Designing an antibody Fv against a ribonuclease P protein

Our target is the protein component of ribonuclease P, the enzyme that trims precursor tRNA, from Candidatus Borkfalkia. The site spans strands, neighbouring helices and loops, and mixes hydrophobic side chains with lysines.

The target sequence is: MYTRLKKNNEFQRLFTRGKKCFSPALIILYMPSDRMRLGVCVSKKHGKSVRRNRIKRLLREAFRRECPLFPRGYSVILIPKQAEEYSLSAFEKSLHSAMTREGLLK

We start from this Fv: VH: QVQLQESGAEVMKPGASVKISCKATGYTSTSQVTEWVKQRPGHGLEWIGEIWEGFGFTYYNEKFKGKATFTADTSSNTAYMQLSSLTSEDSAVYYCARLAEEDTYWGQGTTLTVSS VL: DIELTQSPATLSVTPGDSVSLSCRASQSVKKNLHWYQQKSHESPRLLIKYTSQLASGIPSRFSGSGSGTDFTLSINSVETEDFGMYFCQQIGSPPYTFGGGTKLEIK

Computed backbone of the complex, before any changes:
């Protein structure tokens, strides 16, 4: 299980000090933490409010599915790349492959 | 495909400031991050930093803090780098880039010459 | 900052030769290393991403290997269009530093 990043300074810390990794559907920022934490960043370039909220829900669900595979706590920000369509499976695959490459999964 | 178009070459006097632009165009979606790179003969490539367009976050290489300032206009897909207090050491080619996983996109470079 | 040391500084070869270029990092970057080619008066061109993945449109004579701190770019049967500068870049942690480059030149 994970908690959400809430404060702007938590986001700022990850943007300035976190490790950045790229994947087909996502840009991922991460750093060690005492527990699993998730922030999602979706801008107006991804669409209007309803579309952005759907993207956020997909990102959170993808992270929730991968969360048990982490052997320790990390703070993570997920940022979707611009696309015509967004899917849970694309986000989940991108997250899994990037975190495997970084050596963060069991 | 994304294309990055930089502003044209600049000749400046010491102590001045200059603002280099980087406009993104293209059909495919890319990352929201613009990177800036300096290249001098004999000094290779130096990463200056990056701006996360639309989120208001920047990261500066410590070597360039106080020298470079990043801004962006998300409505025009244009990122900017301002260089202040110019010296001859700022004479270089400056690239903007988007370092996406599938492809890396580079601007054509902006030549800056700082001379008395 | 993570320093990247490229060697040799210059390689003089004849077309058809096979070569290897080295990039060594001062600390582990895992597989987060890119290779670029830069010809005179041009922007860098991505050759290899994430140590060993061939970039789009790059000929298969280019390959990359390594992990952690030691990385190699290999060119099997160098062609005349391959002469120029080659740079490695680490993208594991900011600042995303570059190596000093290797010049591949005709003998």
């Amino acid at each position: 299980m994970y908690t959400r990043l809430k404060k702007n300074n938590e986001f700022q810390r990850l943007f300035t000090r976190g490790k950045k990794c790229f994947s087909p559907a996502l840009i991922i920022l991460y750093m060690p933490s005492d527990r699993m934490r998730l922030g999602v960043c979706v801008s107006k370039k991804h669409g209007k409010s309803v579309r952005r909220n759907r993207i956020k829900r997909l990102l959170r669900e993808a992270f929730r599915r991968e969360c048990p595979l982490f052997p320790r706590g990390y703070s993570v920000i997920l940022i979707p790349k611009q696309a015509e369509e967004y899917s849970l499976s694309a986000f989940e695959k991108s997250l899994h492959s990037a975190m495997t490459r970084e050596g963060l999964l069991k | 495909q994304v294309q990055l178009q930089e502003s044209g070459a600049e000749v400046m006097k010491p102590g001045a400031s200059v603002k280099i632009s980087c406009k993104a165009t293209g059909y495919t979606s890319t990352s929201q991050v613009t990177e800036w790179v300096k290249q001098r003969p004999g000094h290779g490539l130096e990463w200056i930093g990056e701006i996360w367009e639309g989120f208001g976050f920047t990261y500066y290489n410590e070597k360039f803090k106080g020298k470079a300032t990043f801004t962006a206009d998300t409505s025009s897909n244009t990122a900017y780098m301002q260089l202040s207090s110019l010296t001859s050491e700022d004479s270089a080619v400056y690239y903007c880039a988007r370092l996406a996983e599938e492809d890396t996109y580079w601007g054509q470079g902006t030549t800056l010459t700082v001379s008395s | 900052d993570i320093e990247l040391t490229q060697s040799p500084a210059t390689l003089s070869v004849t077309p058809g030769d096979s070569v290897s270029l080295s990039c060594r990092a001062s600390q582990s970057v895992k597989k987060n290393l890119h290779w670029y080619q830069q010809k005179s008066h041009e922007s860098p061109r991505l050759l290899i991403k994430y140590t060993s993945q061939l970039a789009s449109g790059i000929p298969s004579r280019f390959s990359g290997s390594g992990s952690g701190t030691d990385f190699t770019l290999s060119i099997n049967s160098v062609e005349t269009e391959d002469f120029g500068m080659y740079f490695c870049q680490q993208i594991g942690s900011p600042p995303y530093t570059f190596g000093g480059g290797t010049k591949l030149e005709i003998k």

Every structure here is modelled, and every verdict on binding is a prediction drawn from those models, with nothing measured. Numbering runs sequentially along each chain. Binder residues are marked VH or VL; the rest belong to the target. Each design is built on the best so far, which we call the baseline.

We begin with VH F55L + L99V. VH Phe55 rests against Cys41, Ser43 and Ile79, while VH Leu99 grazes Phe22. This design underperforms the baseline in silico. The new leucine trades Ser43 for Phe15, and the valine settles against Phe22. An aromatic ring may fill the space by Ile79 better, though either substitution could be responsible.

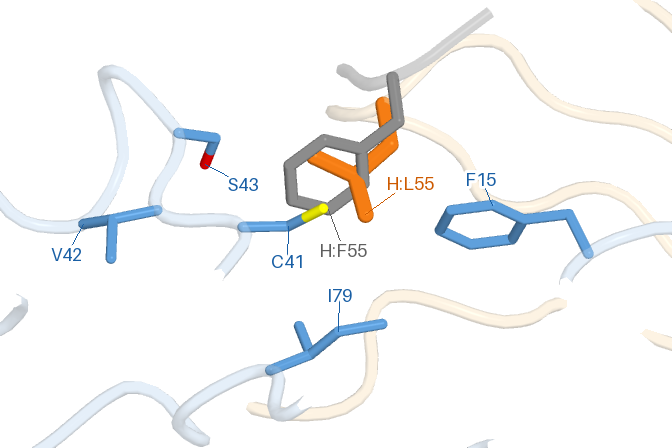
VH F55L is shown near Phe15, Cys41, Ser43 and Ile79, with the old side chain gray, the new one orange and target residues blue. These views use one predicted model apiece and draw its polar contacts as dashes; the text follows the consensus of the predictions, so the two can differ.

Next, VH A100D replaces an alanine that only brushes Phe22. It is predicted to be neutral, so the baseline stands. The aspartate skims Phe22 and Lys81, apparently without getting close enough to pair charges.

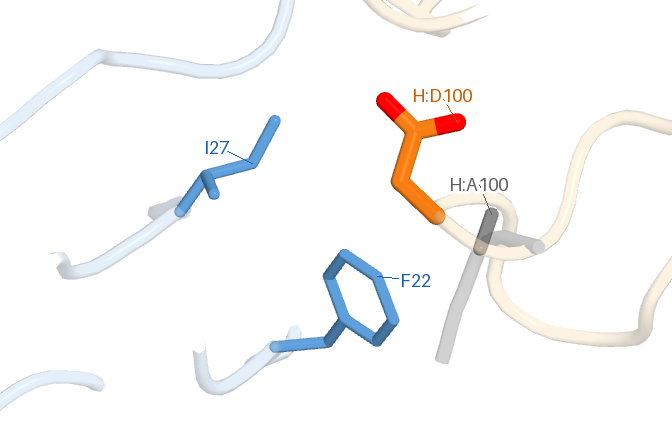
VH A100D appears with Phe22 and Ile27.

VL Y96R changes a tyrosine lying against Lys20. The substitution is predicted to be deleterious. No reliable pose emerges, so we can only suspect that arginine repels that lysine.

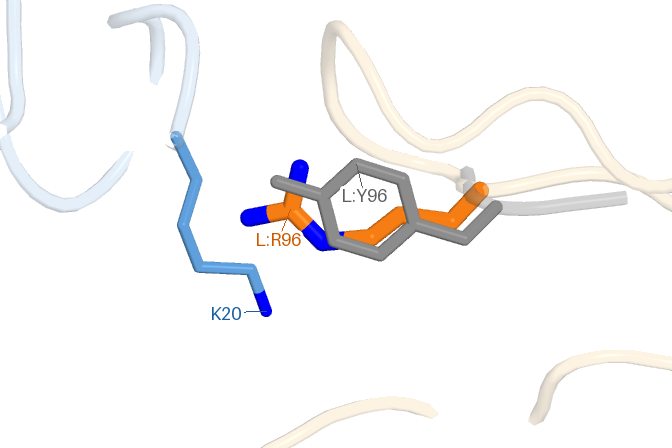
VL Y96R is drawn beside Lys20.

Now consider VH Q32N + E101D + E102R. The glutamine grazes His46 and Gln82, VH Glu101 lies against Phe22 and Ser23, and VH Glu102 meets Pro24. In silico it is roughly a tie, and we keep the baseline. The asparagine makes only light contacts, the aspartate keeps the same partners, and the arginine finds no lasting one. A new salt bridge from VH Glu53 to Lys45 perhaps offsets that loss.

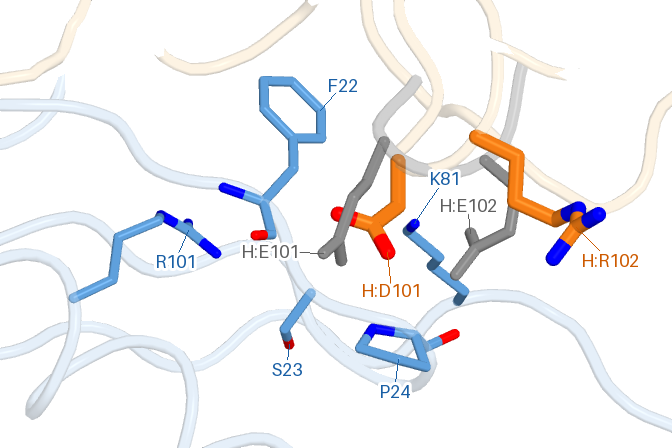
VH E101D + E102R are shown with Phe22, Ser23, Pro24, Lys81 and Arg101.

VH A100V + E102R revisits the alanine near Phe22 and the glutamate on Pro24. The pair underperforms in silico. Its placement is uncertain, leaving no contacts to explain why. Since the arginine just appeared in a neutral design, valine is a suspect, but an unproven one.

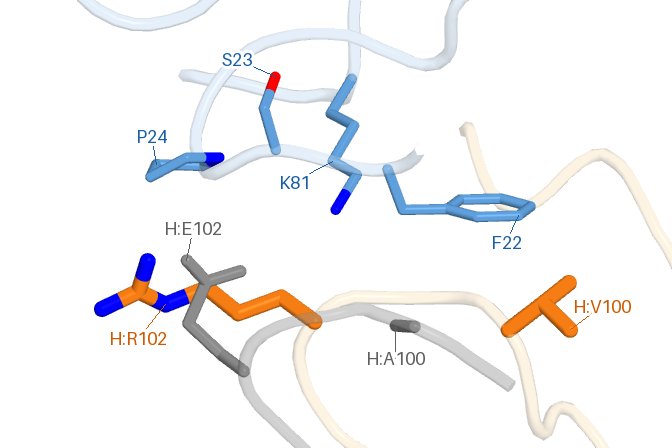
VH A100V + E102R appear with Phe22, Ser23, Pro24 and Lys81.

VH V33I enlarges a valine in glancing contact with Lys20 and Ile27. It outperforms the baseline in silico, and we carry it forward. The isoleucine merely brushes Ile27, so the contacts do not explain the gain.

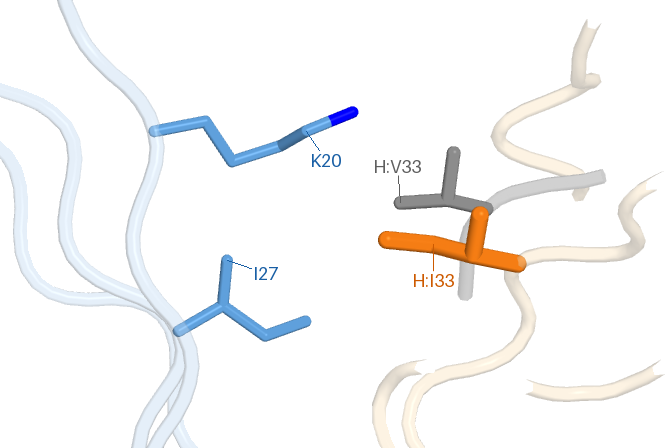
VH V33I is drawn with Lys20 and Ile27.

Take VH Y27R + VH E50N + VL I91V. The glutamate forms a salt bridge with Lys20, while the tyrosine and isoleucine lightly touch Gln82 and Phe22, respectively. The combination is predicted to be deleterious. The arginine has no stable partner, and the asparagine and valine only graze Lys20. Losing the salt bridge is the likeliest cost, despite new packing of VH Thr30 on Lys45 and VH Ile33 on Phe22.

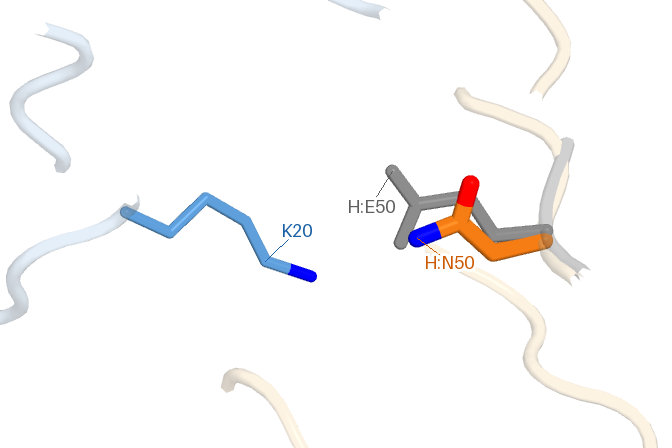
VH E50N is shown at Lys20, with the old binder laid onto the new pose.

In VH E101Q + VL N32R, we replace a glutamate that now just reaches Lys81 and an asparagine hydrogen-bonded to target Glu102. This is predicted to be beneficial, and both substitutions join the baseline. The glutamine stays peripheral, but the arginine lies along Lys19, hydrogen-bonds to the Lys20 backbone and forms a salt bridge with target Glu102. The pose shifts: VH Ile33 and VH Phe55 gain packing, while VL Lys30, VL Tyr50 and VL Tyr96 lose contacts. Arginine's reach and charge plausibly help, although it is not tested alone.

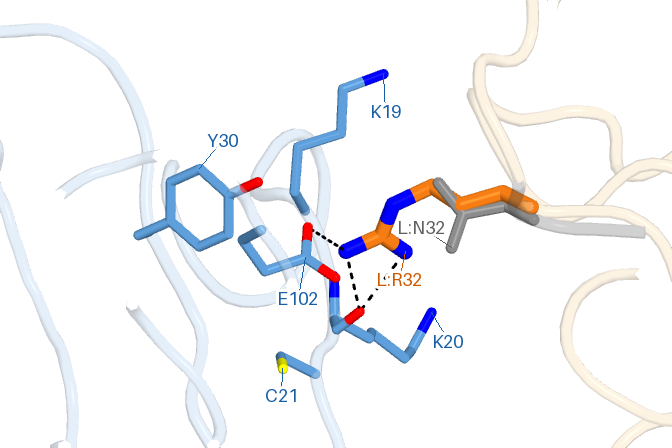
VL N32R appears with Lys19, Lys20 and target Glu102, with the old binder overlaid on the new pose.

VH E53P + F55V alters the glutamate paired with Lys45 and the ring nestled among Phe15, Cys41, Ser43 and Ile79. It underperforms badly in silico. The model cannot place it with confidence. Proline removes the charge and may distort the loop, while valine is probably too short to replace the ring.

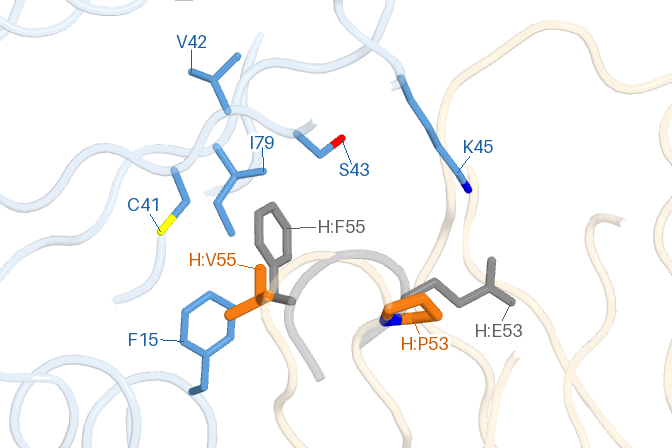
VH E53P + F55V are laid onto the earlier pose near Phe15, Cys41, Lys45 and Ile79.

We turn to VH F57Y + VH Q101D + VL G92N. The phenylalanine sits against Phe11, Gln12 and Phe15, the glutamine skims Phe22 and Lys81, and the glycine's backbone hydrogen-bonds to Lys19. The design outperforms the baseline in silico and replaces it. Tyrosine preserves the packing and adds a hydrogen bond to Asn8, aspartate forms a salt bridge with Lys81, and asparagine adds a side-chain hydrogen bond to Lys19. Together these polar gains seem to outweigh VH Ile33 slipping off Phe22.

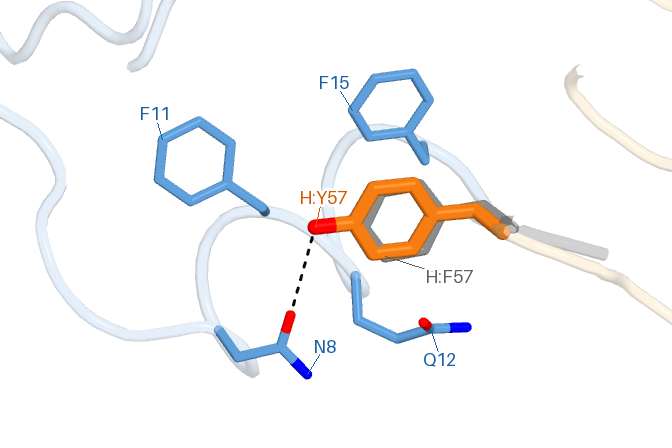
VH F57Y is shown with Asn8, Phe11, Gln12 and Phe15.

VH T30S + W52I + Y57Q changes that tyrosine, a threonine grazing Lys81 and Gln82, and a tryptophan that covers Phe15, Lys20, Ile27, Leu29 and Ile79 while hydrogen-bonding to the Phe15 backbone. The set is predicted to be strongly deleterious. There is no trustworthy pose, but the smaller side chains presumably cannot replace those broad aromatic faces.

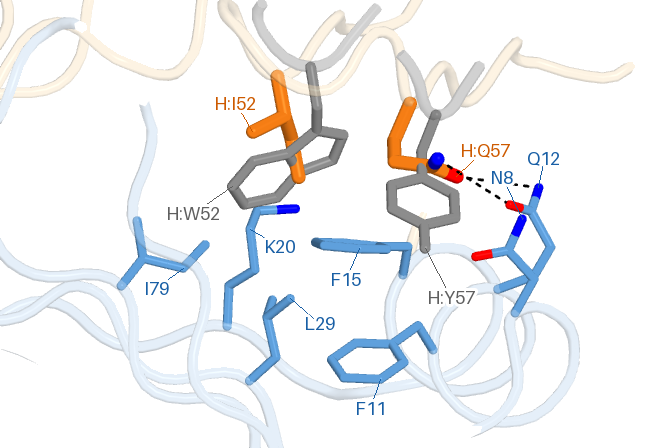
VH W52I + Y57Q appear with Asn8, Phe11, Phe15, Lys20, Leu29 and Ile79.

What about VH Y57N + L99Y + D101P? Here the tyrosine holds the helix from Asn8 to Phe15, the leucine rests on Phe22, and the aspartate pairs with Lys81. In silico, this underperforms by a wide margin. Its pose is unresolved; lost helix packing, crowding at Phe22 and a lost salt bridge could all contribute.

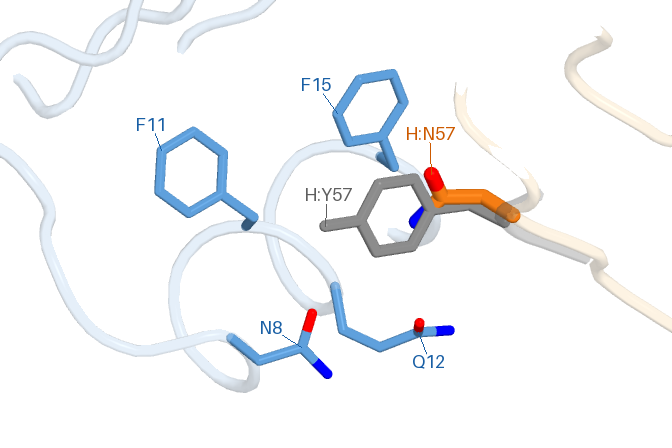
VH Y57N is laid onto the earlier pose beside Asn8, Phe11, Gln12 and Phe15.

VH E102W replaces a glutamate that now contacts Phe22 and forms a salt bridge with target Arg101. It is predicted to be deleterious. The tryptophan lies against Phe22 and Ser23, and VH Ile33 regains Phe22, but this packing apparently does not repay the lost charge.

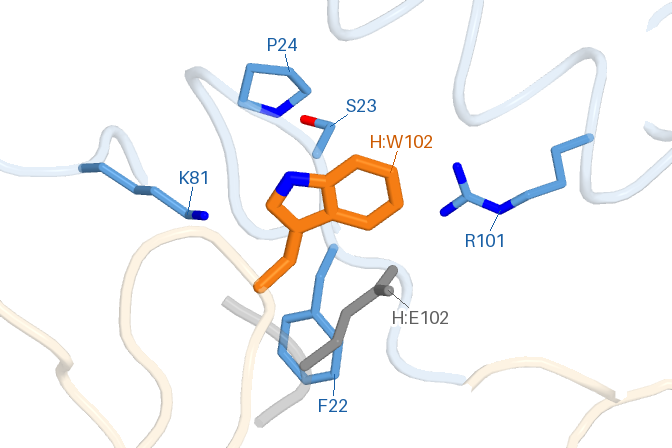
VH E102W is drawn with Phe22, Ser23 and target Arg101.

VH G54D puts a side chain where glycine has no consistent target contact. The substitution is predicted to be beneficial and enters the baseline. The aspartate fits against Ser43 and Lys45, hydrogen-bonding to the serine and forming a salt bridge with the lysine. As this is a lone substitution, those contacts are the likely explanation.

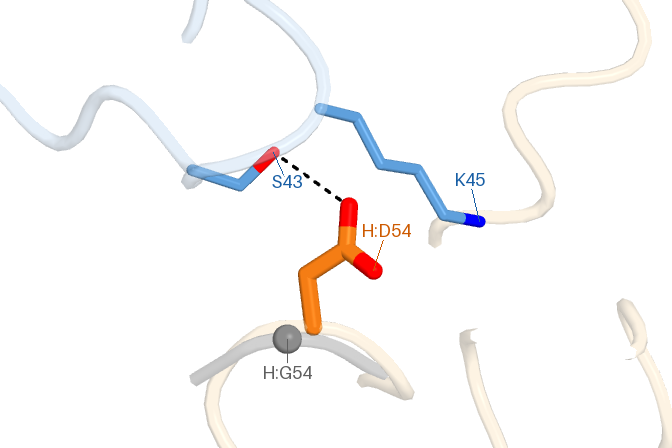
VH G54D is shown with Ser43 and Lys45.

VH Y57T + Y59F changes the tyrosine spanning Asn8 to Phe15, and another that rests on Thr16 and Arg17 and hydrogen-bonds to the latter. This design greatly underperforms in silico. Threonine only brushes Phe15, while phenylalanine meets Phe15 and Thr16 but loses Arg17. Elsewhere, VH Trp52 loses its hydrogen bond, VH Ile33 leaves Lys20, and VL Tyr96 trades its hydrogen bond with Lys20 for packing. The replaced tyrosines may therefore help seat their neighbours.

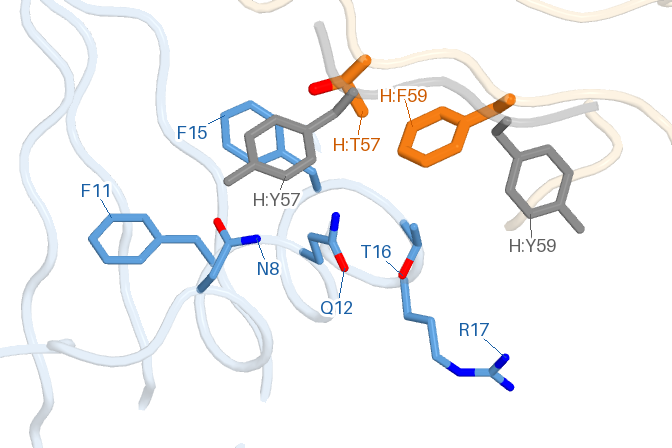
VH Y57T + Y59F appear with Asn8, Phe11, Gln12, Phe15, Thr16 and Arg17.

The best design overall carries VH V33I + G54D + F57Y + E101D and VL N32R + G92N. It far outperforms the start in silico, with a confidently predicted interface.

Its sequence is: VH: QVQLQESGAEVMKPGASVKISCKATGYTSTSQITEWVKQRPGHGLEWIGEIWEDFGYTYYNEKFKGKATFTADTSSNTAYMQLSSLTSEDSAVYYCARLADEDTYWGQGTTLTVSS VL: DIELTQSPATLSVTPGDSVSLSCRASQSVKKRLHWYQQKSHESPRLLIKYTSQLASGIPSRFSGSGSGTDFTLSINSVETEDFGMYFCQQINSPPYTFGGGTKLEIK

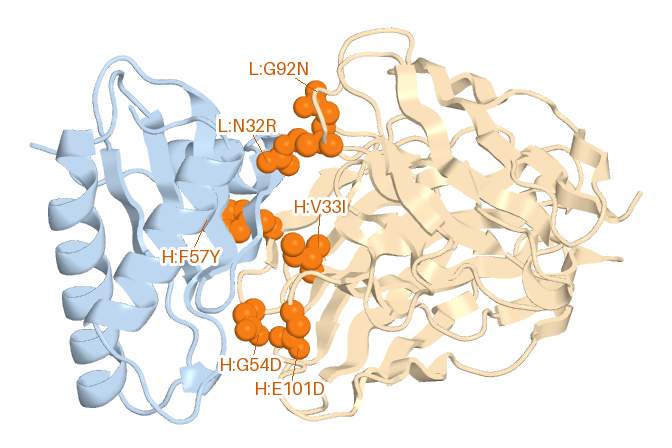
The final complex shows the target in pale blue and the binder in pale orange, with side chains that differ from the start as orange spheres.

So what does this target want? The predictions favor an aromatic core in the second VH binding loop: VH Trp52 and VH Phe55 over Phe15 and Ile79, with VH Tyr57 and VH Tyr59 offering rings to the helix and hydrogen bonds to Asn8 and Arg17.

Around that core, they favor acids facing lysines, especially VH Glu50 at Lys20 and VH Asp54 at Lys45. Acids also seem suitable at VH 101 and 102, although their salt bridges do not persist in the final model. Isoleucine is preferred to valine at VH 33, and VH Leu99 covers Phe22. The long, positive VL Arg32 reaches target Glu102, while VL Asn92 and VL Tyr96 hydrogen-bond to Lys19 and Lys20, respectively.

The predictions argue against shrinking the core aromatics, giving up the acid at VH 50 or placing arginine at VL 96. Loop prolines also deserve caution, though they appear only alongside the loss of an aromatic ring.